User: The target is a DinB-like domain-containing protein.

Target sequence: MGENKIINDFNEYSIWINALKDMKEELWTTPISEGKWTVGEIVSHIMNWDDYLLRETLSSVRDGQGMEFPDFDTYNKLASNYAKSGISKIKLLEEAKAKRDLLVQKLHRLSIGKLREHLTANGVSYCPHTGTPYSLIYIIKEFVDHDNHHKRQILNFLNENHIKKLTC

Starting minibinder: MDEAEIERLRRRLEALIEKYAKEPGFQEAIERFLEVYGPDSMGGGDLFLAKLQLASQFPEAAREIVAVLQRLERAQQ

In silico complex, binder last:
Amino acid sequence: MGENKIINDFNEYSIWINALKDMKEELWTTPISEGKWTVGEIVSHIMNWDDYLLRETLSSVRDGQGMEFPDFDTYNKLASNYAKSGISKIKLLEEAKAKRDLLVQKLHRLSIGKLREHLTANGVSYCPHTGTPYSLIYIIKEFVDHDNHHKRQILNFLNENHIKKLTC
Amino acid sequence: MDEAEIERLRRRLEALIEKYAKEPGFQEAIERFLEVYGPDSMGGGDLFLAKLQLASQFPEAAREIVAVLQRLERAQQ
């Protein structure tokens, strides 16, 4: 898969979440299953990682330095707290879209060489089980898969609650 | 799908967790990792970060454990 396709796939999330604006508020605040996140928490979670990529990861990549990621449990808790802060559904969705759009814009400005450059992630040079070297485009592909996982979670939840699929 | 192979892989996973159990901090790290590796876990992104976090602290354990988990995932498809 080419780098442009990966970035375009990454951009599709920004388009897809617009349909969530039509969700009923009661579903927006209902956990997708017992003990799990709400849709609002999932959106906040994805946005928070987009923000991290914008603020920290792109800077490190531009400088040719290793990509450092925080403790994932701690960072995910911040996103959950934000979703429960009283922020409206519409405001959170608008922030999430704006964050992803800016990140995609910045990714398109990078050369293919910069996207492919082999850099460490938390000091690790290669994926442990495949041996593939890490790079920014590798990370973005992983986050495309992450988007798709959460998209499936949300769609399954909405289908179980007899709501039209958001993929139309 | 070979149920005998799945059982052998699960036993291998248990053996690997025990192999590294005496490493300082490993028990906490593997518990956090396995909380993510469940049916409601995120796809590539969060699993990637969980694998990365384990690998940064316990590179040999991560290599062996993630390889077994990947084989289990394929065997169960």

All structures and outcomes here are computed predictions, with nothing measured at the bench.

What do the binder changes L49W, L52Q and V66T do in the first round?

Model: The predicted effect is strongly negative, so the starting design remains the reference, the one to beat. Its L49 rests against target W49, F69 and F143, L52 against target F69, A121, N122, V124 and Y134, and V66 against target H129. The variant cannot be placed reliably, so crowding by tryptophan and glutamine's polarity are only possible explanations.

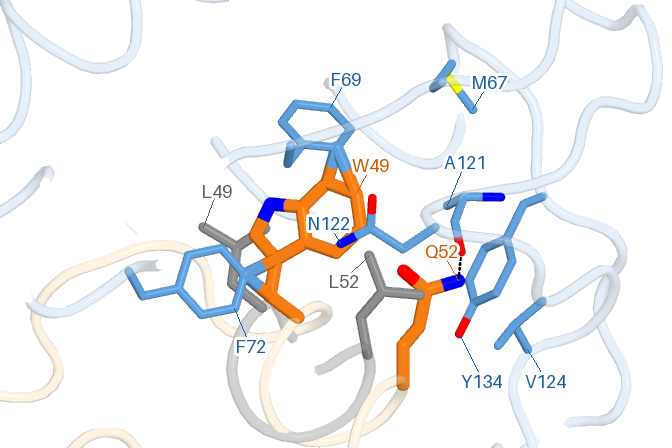
L52Q and L49W near target F69, F72 and Y134, with old side chains gray, new ones orange and target residues blue. In every panel, a dashed line is a polar contact in that particular model; some don't hold up in repeat predictions, and the text doesn't count them.

User: What about M42D with L52F?

Model: This pair has a strongly negative predicted effect, and the reference stays. No dependable binding geometry emerges. Aspartate may be a poor substitute for M42 against target W37, and phenylalanine may overfill the space around binder L52.

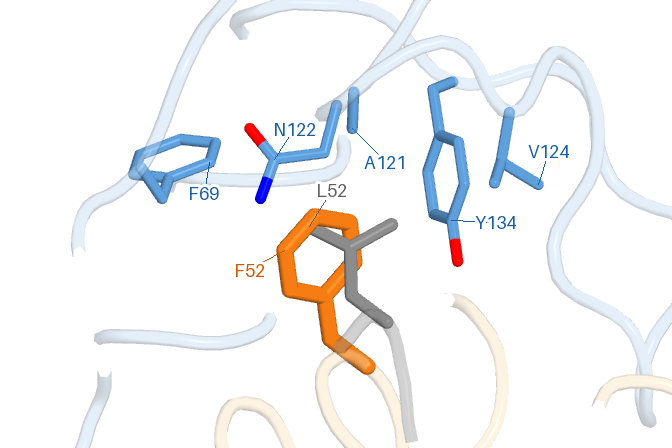
L52F among target F69, A121, N122, V124 and Y134.

User: And D40E, G44N, L49R and L52R?

Model: The predicted effect is again strongly negative, and none is kept. In the reference, D40 forms a salt bridge with target K36, and G44 grazes target E142. The variant's placement is uncertain, but putting two charges into largely nonpolar sites is plausibly costly.

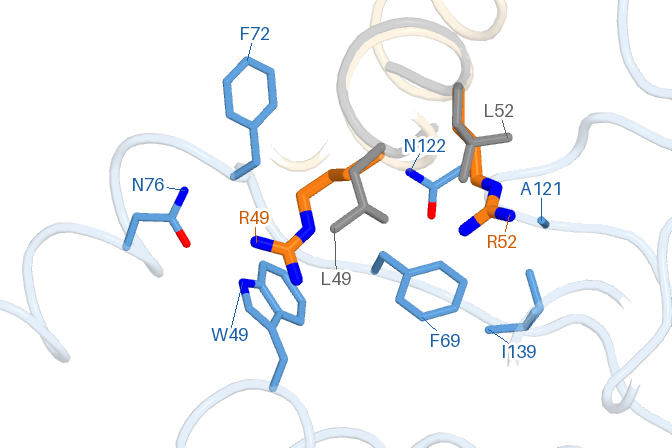
L52R and L49R laid onto the earlier pose, near target W49, F69 and F72.

User: How do R32H, M42Q and A55I fare?

Model: Their predicted effect is strongly negative, leaving the reference unchanged. Binder R32 pairs with target D71 and D73, which a mostly neutral histidine would probably do less well. Binder M42 leans on target W37, while A55 just reaches target V124 and P128. The replacements' contacts are unresolved.

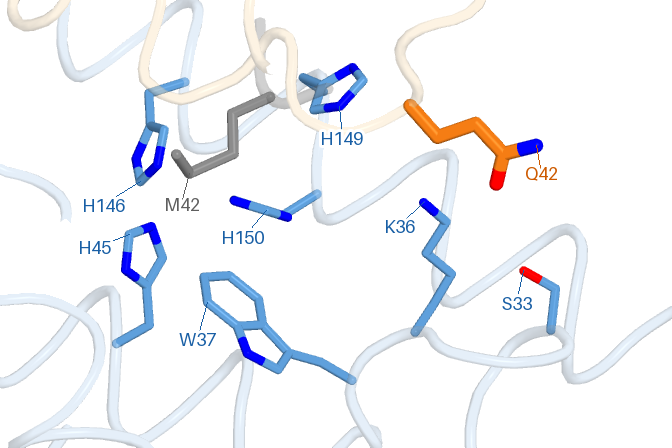
M42Q laid onto the earlier pose, near target K36, W37 and H149.

User: What follows from D40L, S41M, L52A and S56L?

Model: A large negative effect is predicted, so these are dropped. The modelled complex is unreliable, but leucine cannot keep D40's salt bridge to target K36, and alanine would fill little of L52's site. Binder S41 and S56 contact target H149 and N122 respectively, where extra bulk might also interfere.

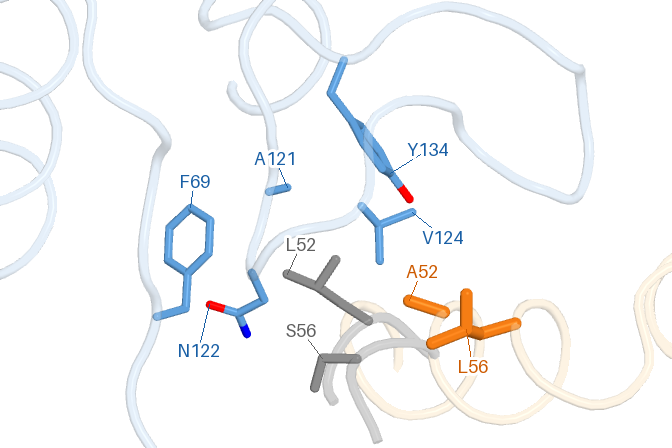
L52A and S56L beside target F69, N122 and Y134.

User: Suppose the changes are M42H, D46E, K51Y and V68T?

Model: The predicted effect is negative, and the reference holds. Its D46 hydrogen bonds to target H45 and H146, an arrangement that a longer glutamate might upset. Binder M42 and K51 meet target W37 and H129 respectively, while V68 has no lasting contact. Without a trustworthy pose, the cause remains open.

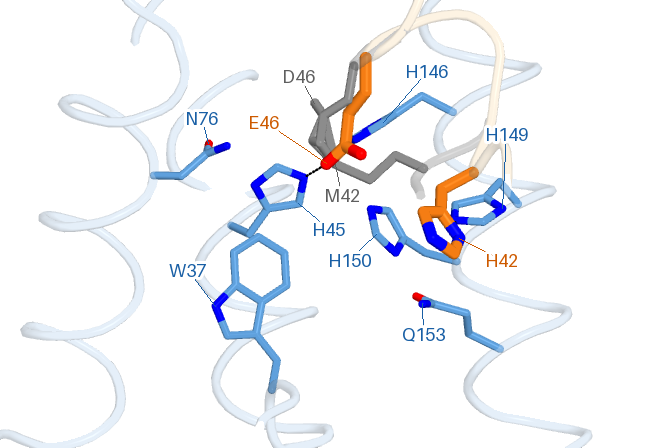
D46E and M42H near target W37, H45, H146 and H149.

User: What does a round with R32K, E35R, L49F and Q53E give?

Model: The predicted effect is positive, and this becomes the reference. Binder F49 keeps leucine's aromatic neighbors and adds target F72, suggesting that a phenyl ring suits this cluster. Binder K32 pairs with target D71, and R35 brings a previously idle position into a salt bridge with target D73.

Binder E53 retains the hydrogen bond to target F72's backbone but puts a like charge near target D71, so it may merely be tolerated. Elsewhere, binder D46 gains a bond to target N76, and S41 loses one to target H149. No single change can take the credit.

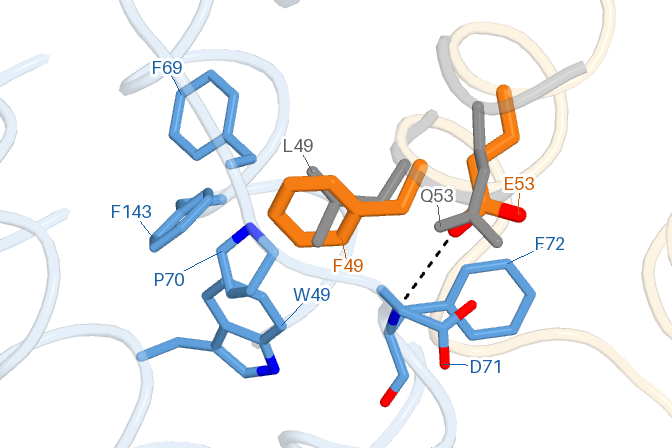
L49F and Q53E with target W49, F69, D71, F72 and F143.

User: How about P39E, M42P and V66I?

Model: Together they have a positive predicted effect and are carried forward. Binder M42 lies against target K36 in the reference, whereas P42 sits on target W37 and bonds to it backbone to backbone. The backbones of binder E39 and S41 gain bonds to target K36, so relocating the proline may shape the loop to fit. Binder I66 touches target H129, as valine does. Binder K32 also gains a salt bridge to target D73, and D46 a bond to target H146.

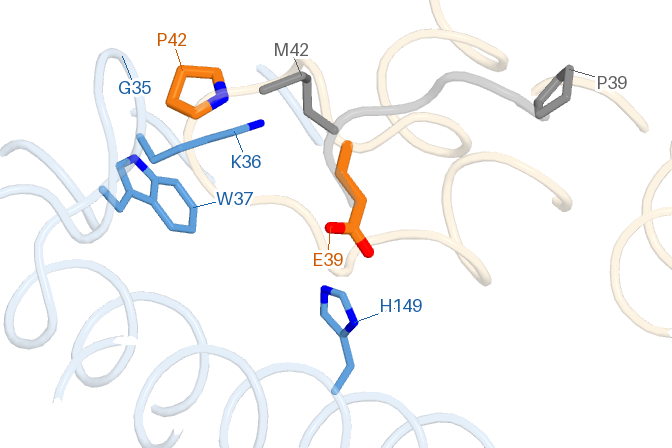
M42P and P39E near target K36 and W37, with the old binder laid onto the new pose.

User: What happens with D40I, F48D and F49M?

Model: The predicted effect is strongly negative, and the reference stands. Binder F48 covers target Y134, Y138, I139 and E142, while aspartate keeps only E142, which probably repels it. Binder M49 loses target W49, and I40 gives up a marginal contact with target K36. New contacts with target N122, P128 and H129 apparently cannot compensate.

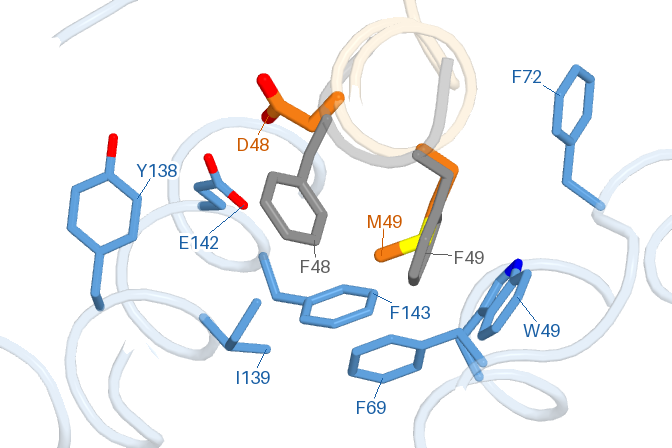
F49M and F48D among target W49, Y138, E142 and F143.

User: And E3Y with K51Y?

Model: Here the predicted effect is negative, so neither is kept. Where binder K51 only brushes target H129, Y51 hydrogen bonds to it and also meets target P128. Binder position 3 makes no consistent contact either way. Interactions with target D71, F72 and K36 are lost elsewhere, which may outweigh the gain, though the local contacts do not explain those losses.

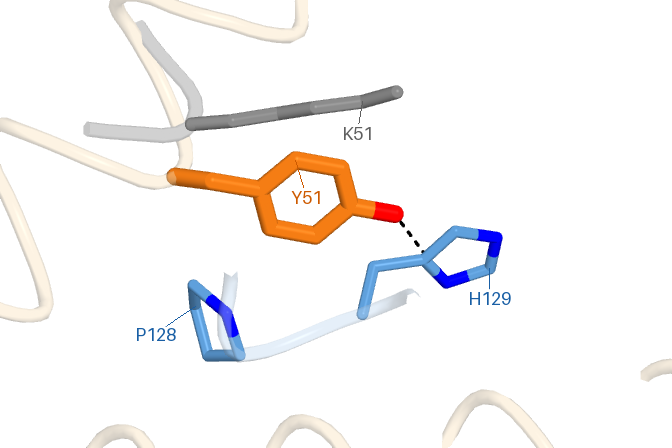
K51Y beside target P128 and H129.

User: What about F48H with K51Y?

Model: This pairing has a positive predicted effect and becomes the reference. Binder H48 stays against target E142 but trades target Y134, Y138 and I139 for F143 and H146. Binder Y51 rests on target H129, though a salt bridge to target D73 and a bond to target H146 disappear. Histidine may suit this partly polar patch. The previous round points toward F48H as the helpful change, but E3Y clouds that comparison.

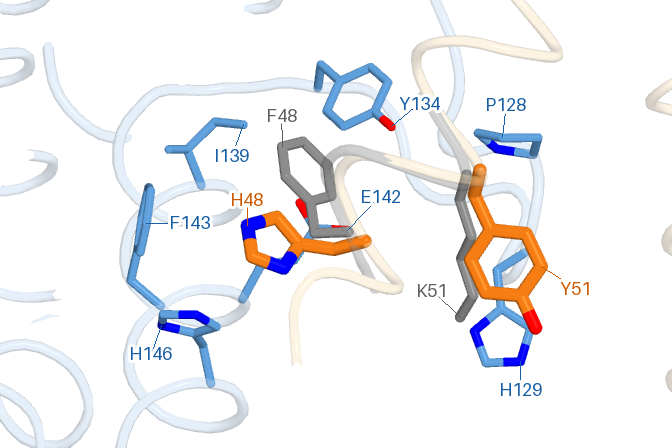
F48H and K51Y with target H129, E142, F143 and H146.

User: How do K32D, V36S, Y51D and A55V compare?

Model: Their predicted effect is strongly negative, and all are discarded. No convincing pose is found. Aspartate at binder position 32 would probably repel target D71 and D73. Binder V36, Y51 and A55 touch target F72, H129 and P128 respectively, and that packing may suffer too.

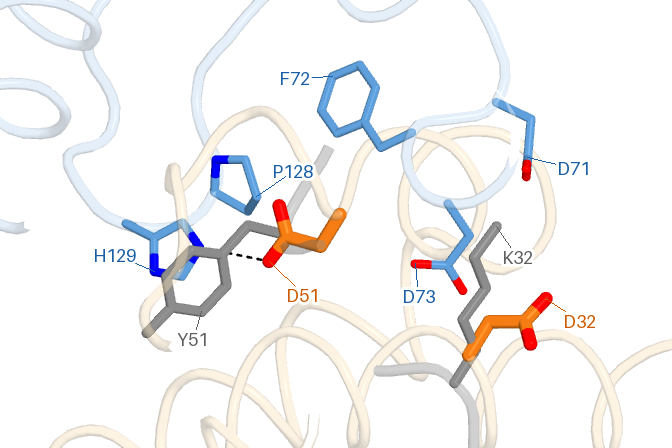
K32D and Y51D near target D71, D73 and H129.

User: What comes of D46P, E53K, S56D and I66A?

Model: A strongly negative effect is predicted, so the reference is unchanged. The new contacts are uncertain, but proline cannot reproduce D46's hydrogen bond to target N76, and alanine may not reach target P128 as I66 does. Any attraction between binder K53 and target D71 fails to rescue the set. Binder S56 only skims the target in the reference.

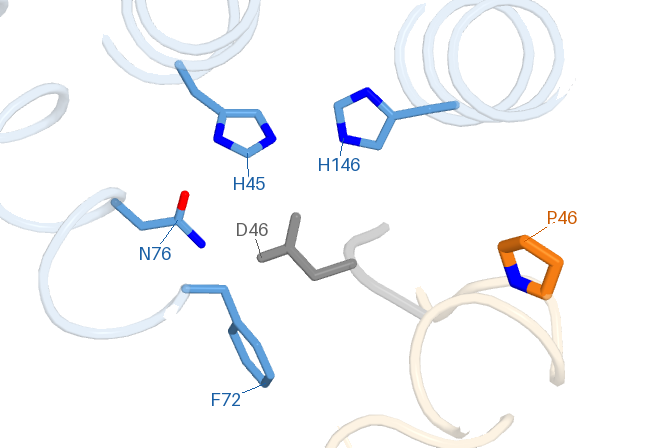
D46P laid onto the earlier pose, beside target H45, F72, N76 and H146.

User: And L52I with L72I?

Model: The predicted effect is positive, and both enter the reference. Binder I52 keeps target A121, N122 and Y134 but loses V124, while binder position 72 stays off the interface. Binder Y51 now reaches target P128, and S56 bonds to target N122's backbone. Isoleucine's different branching may seat the helix better, although an indirect contribution from L72I is possible.

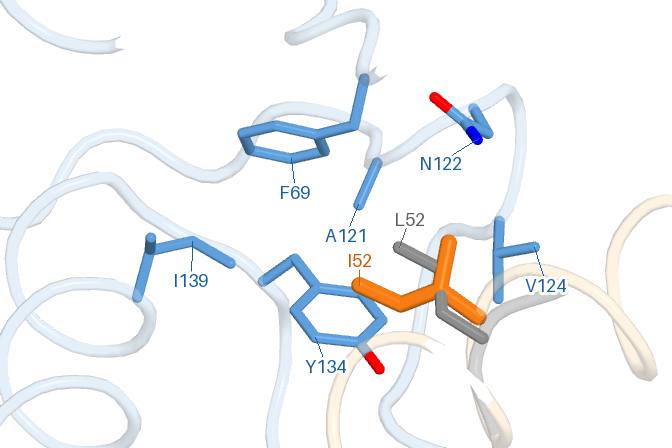
L52I among target A121, N122, V124 and Y134.

User: What do D46E, H48P and Y51R do?

Model: Their predicted effect is negative, and the reference stays. Binder R51 gains a salt bridge to target E142 but leaves target P128. Binder E46 touches target H45 but loses the bond to target N76, and P48 gives up target F143 and H146. Binder S56's bond to target N122 also goes. These losses seem to outweigh the new charge pair.

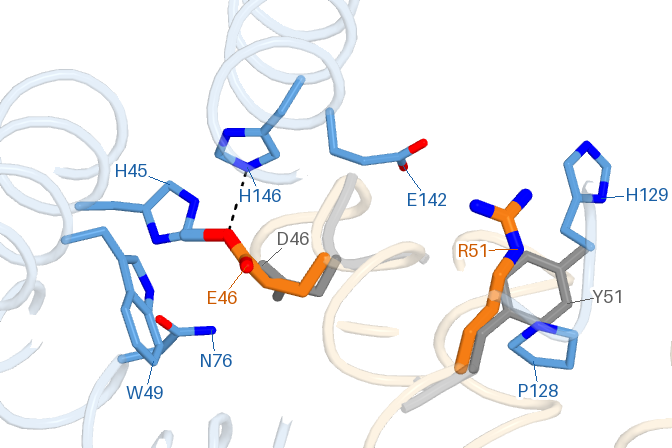
D46E and Y51R near target H45, N76, H129 and E142.

User: Which design is best overall?

Model: The reference formed by adding L52I and L72I, whose predicted binding is far better than the starting design's. It also carries R32K, E35R, P39E, M42P, F48H, L49F, K51Y, Q53E and V66I.

Its sequence: MDEAEIERLRRRLEALIEKYAKEPGFQEAIEKFLRVYGEDSPGGGDLHFAYIELASQFPEAAREIIAVLQRIERAQQ

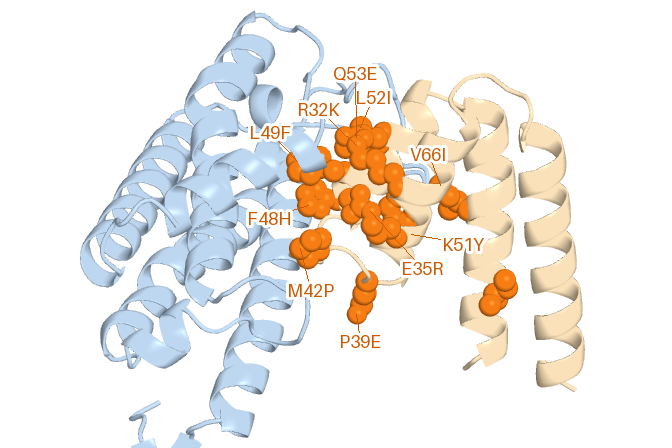
The whole final complex, with the target pale blue, the binder pale orange and side chains that differ from the start as orange spheres.

User: What does this target want from a binder?

Model: The predictions favor a nonpolar center, with phenylalanine at binder position 49 against target W49, F69, F72 and F143, and isoleucine or leucine at 52 against target A121, N122 and Y134. Beside it, they favor binder H48 near target E142 and H146, together with binder Y51, I66 and Q70 around target P128 and H129.

At the edges, they favor positive side chains at binder 32 and 35 facing target D71 and D73, and a short aspartate at 46 bonding to target N76. They also favor a loop with proline at 42 that offers its backbone to target K36 and W37.

Because the changes come in groups, individual preferences are inferences. With that caution, the predictions argue against aspartate at binder 32 or 48, arginine or tryptophan at 49, glutamate or proline at 46, and polar, tiny or aromatic side chains at 52.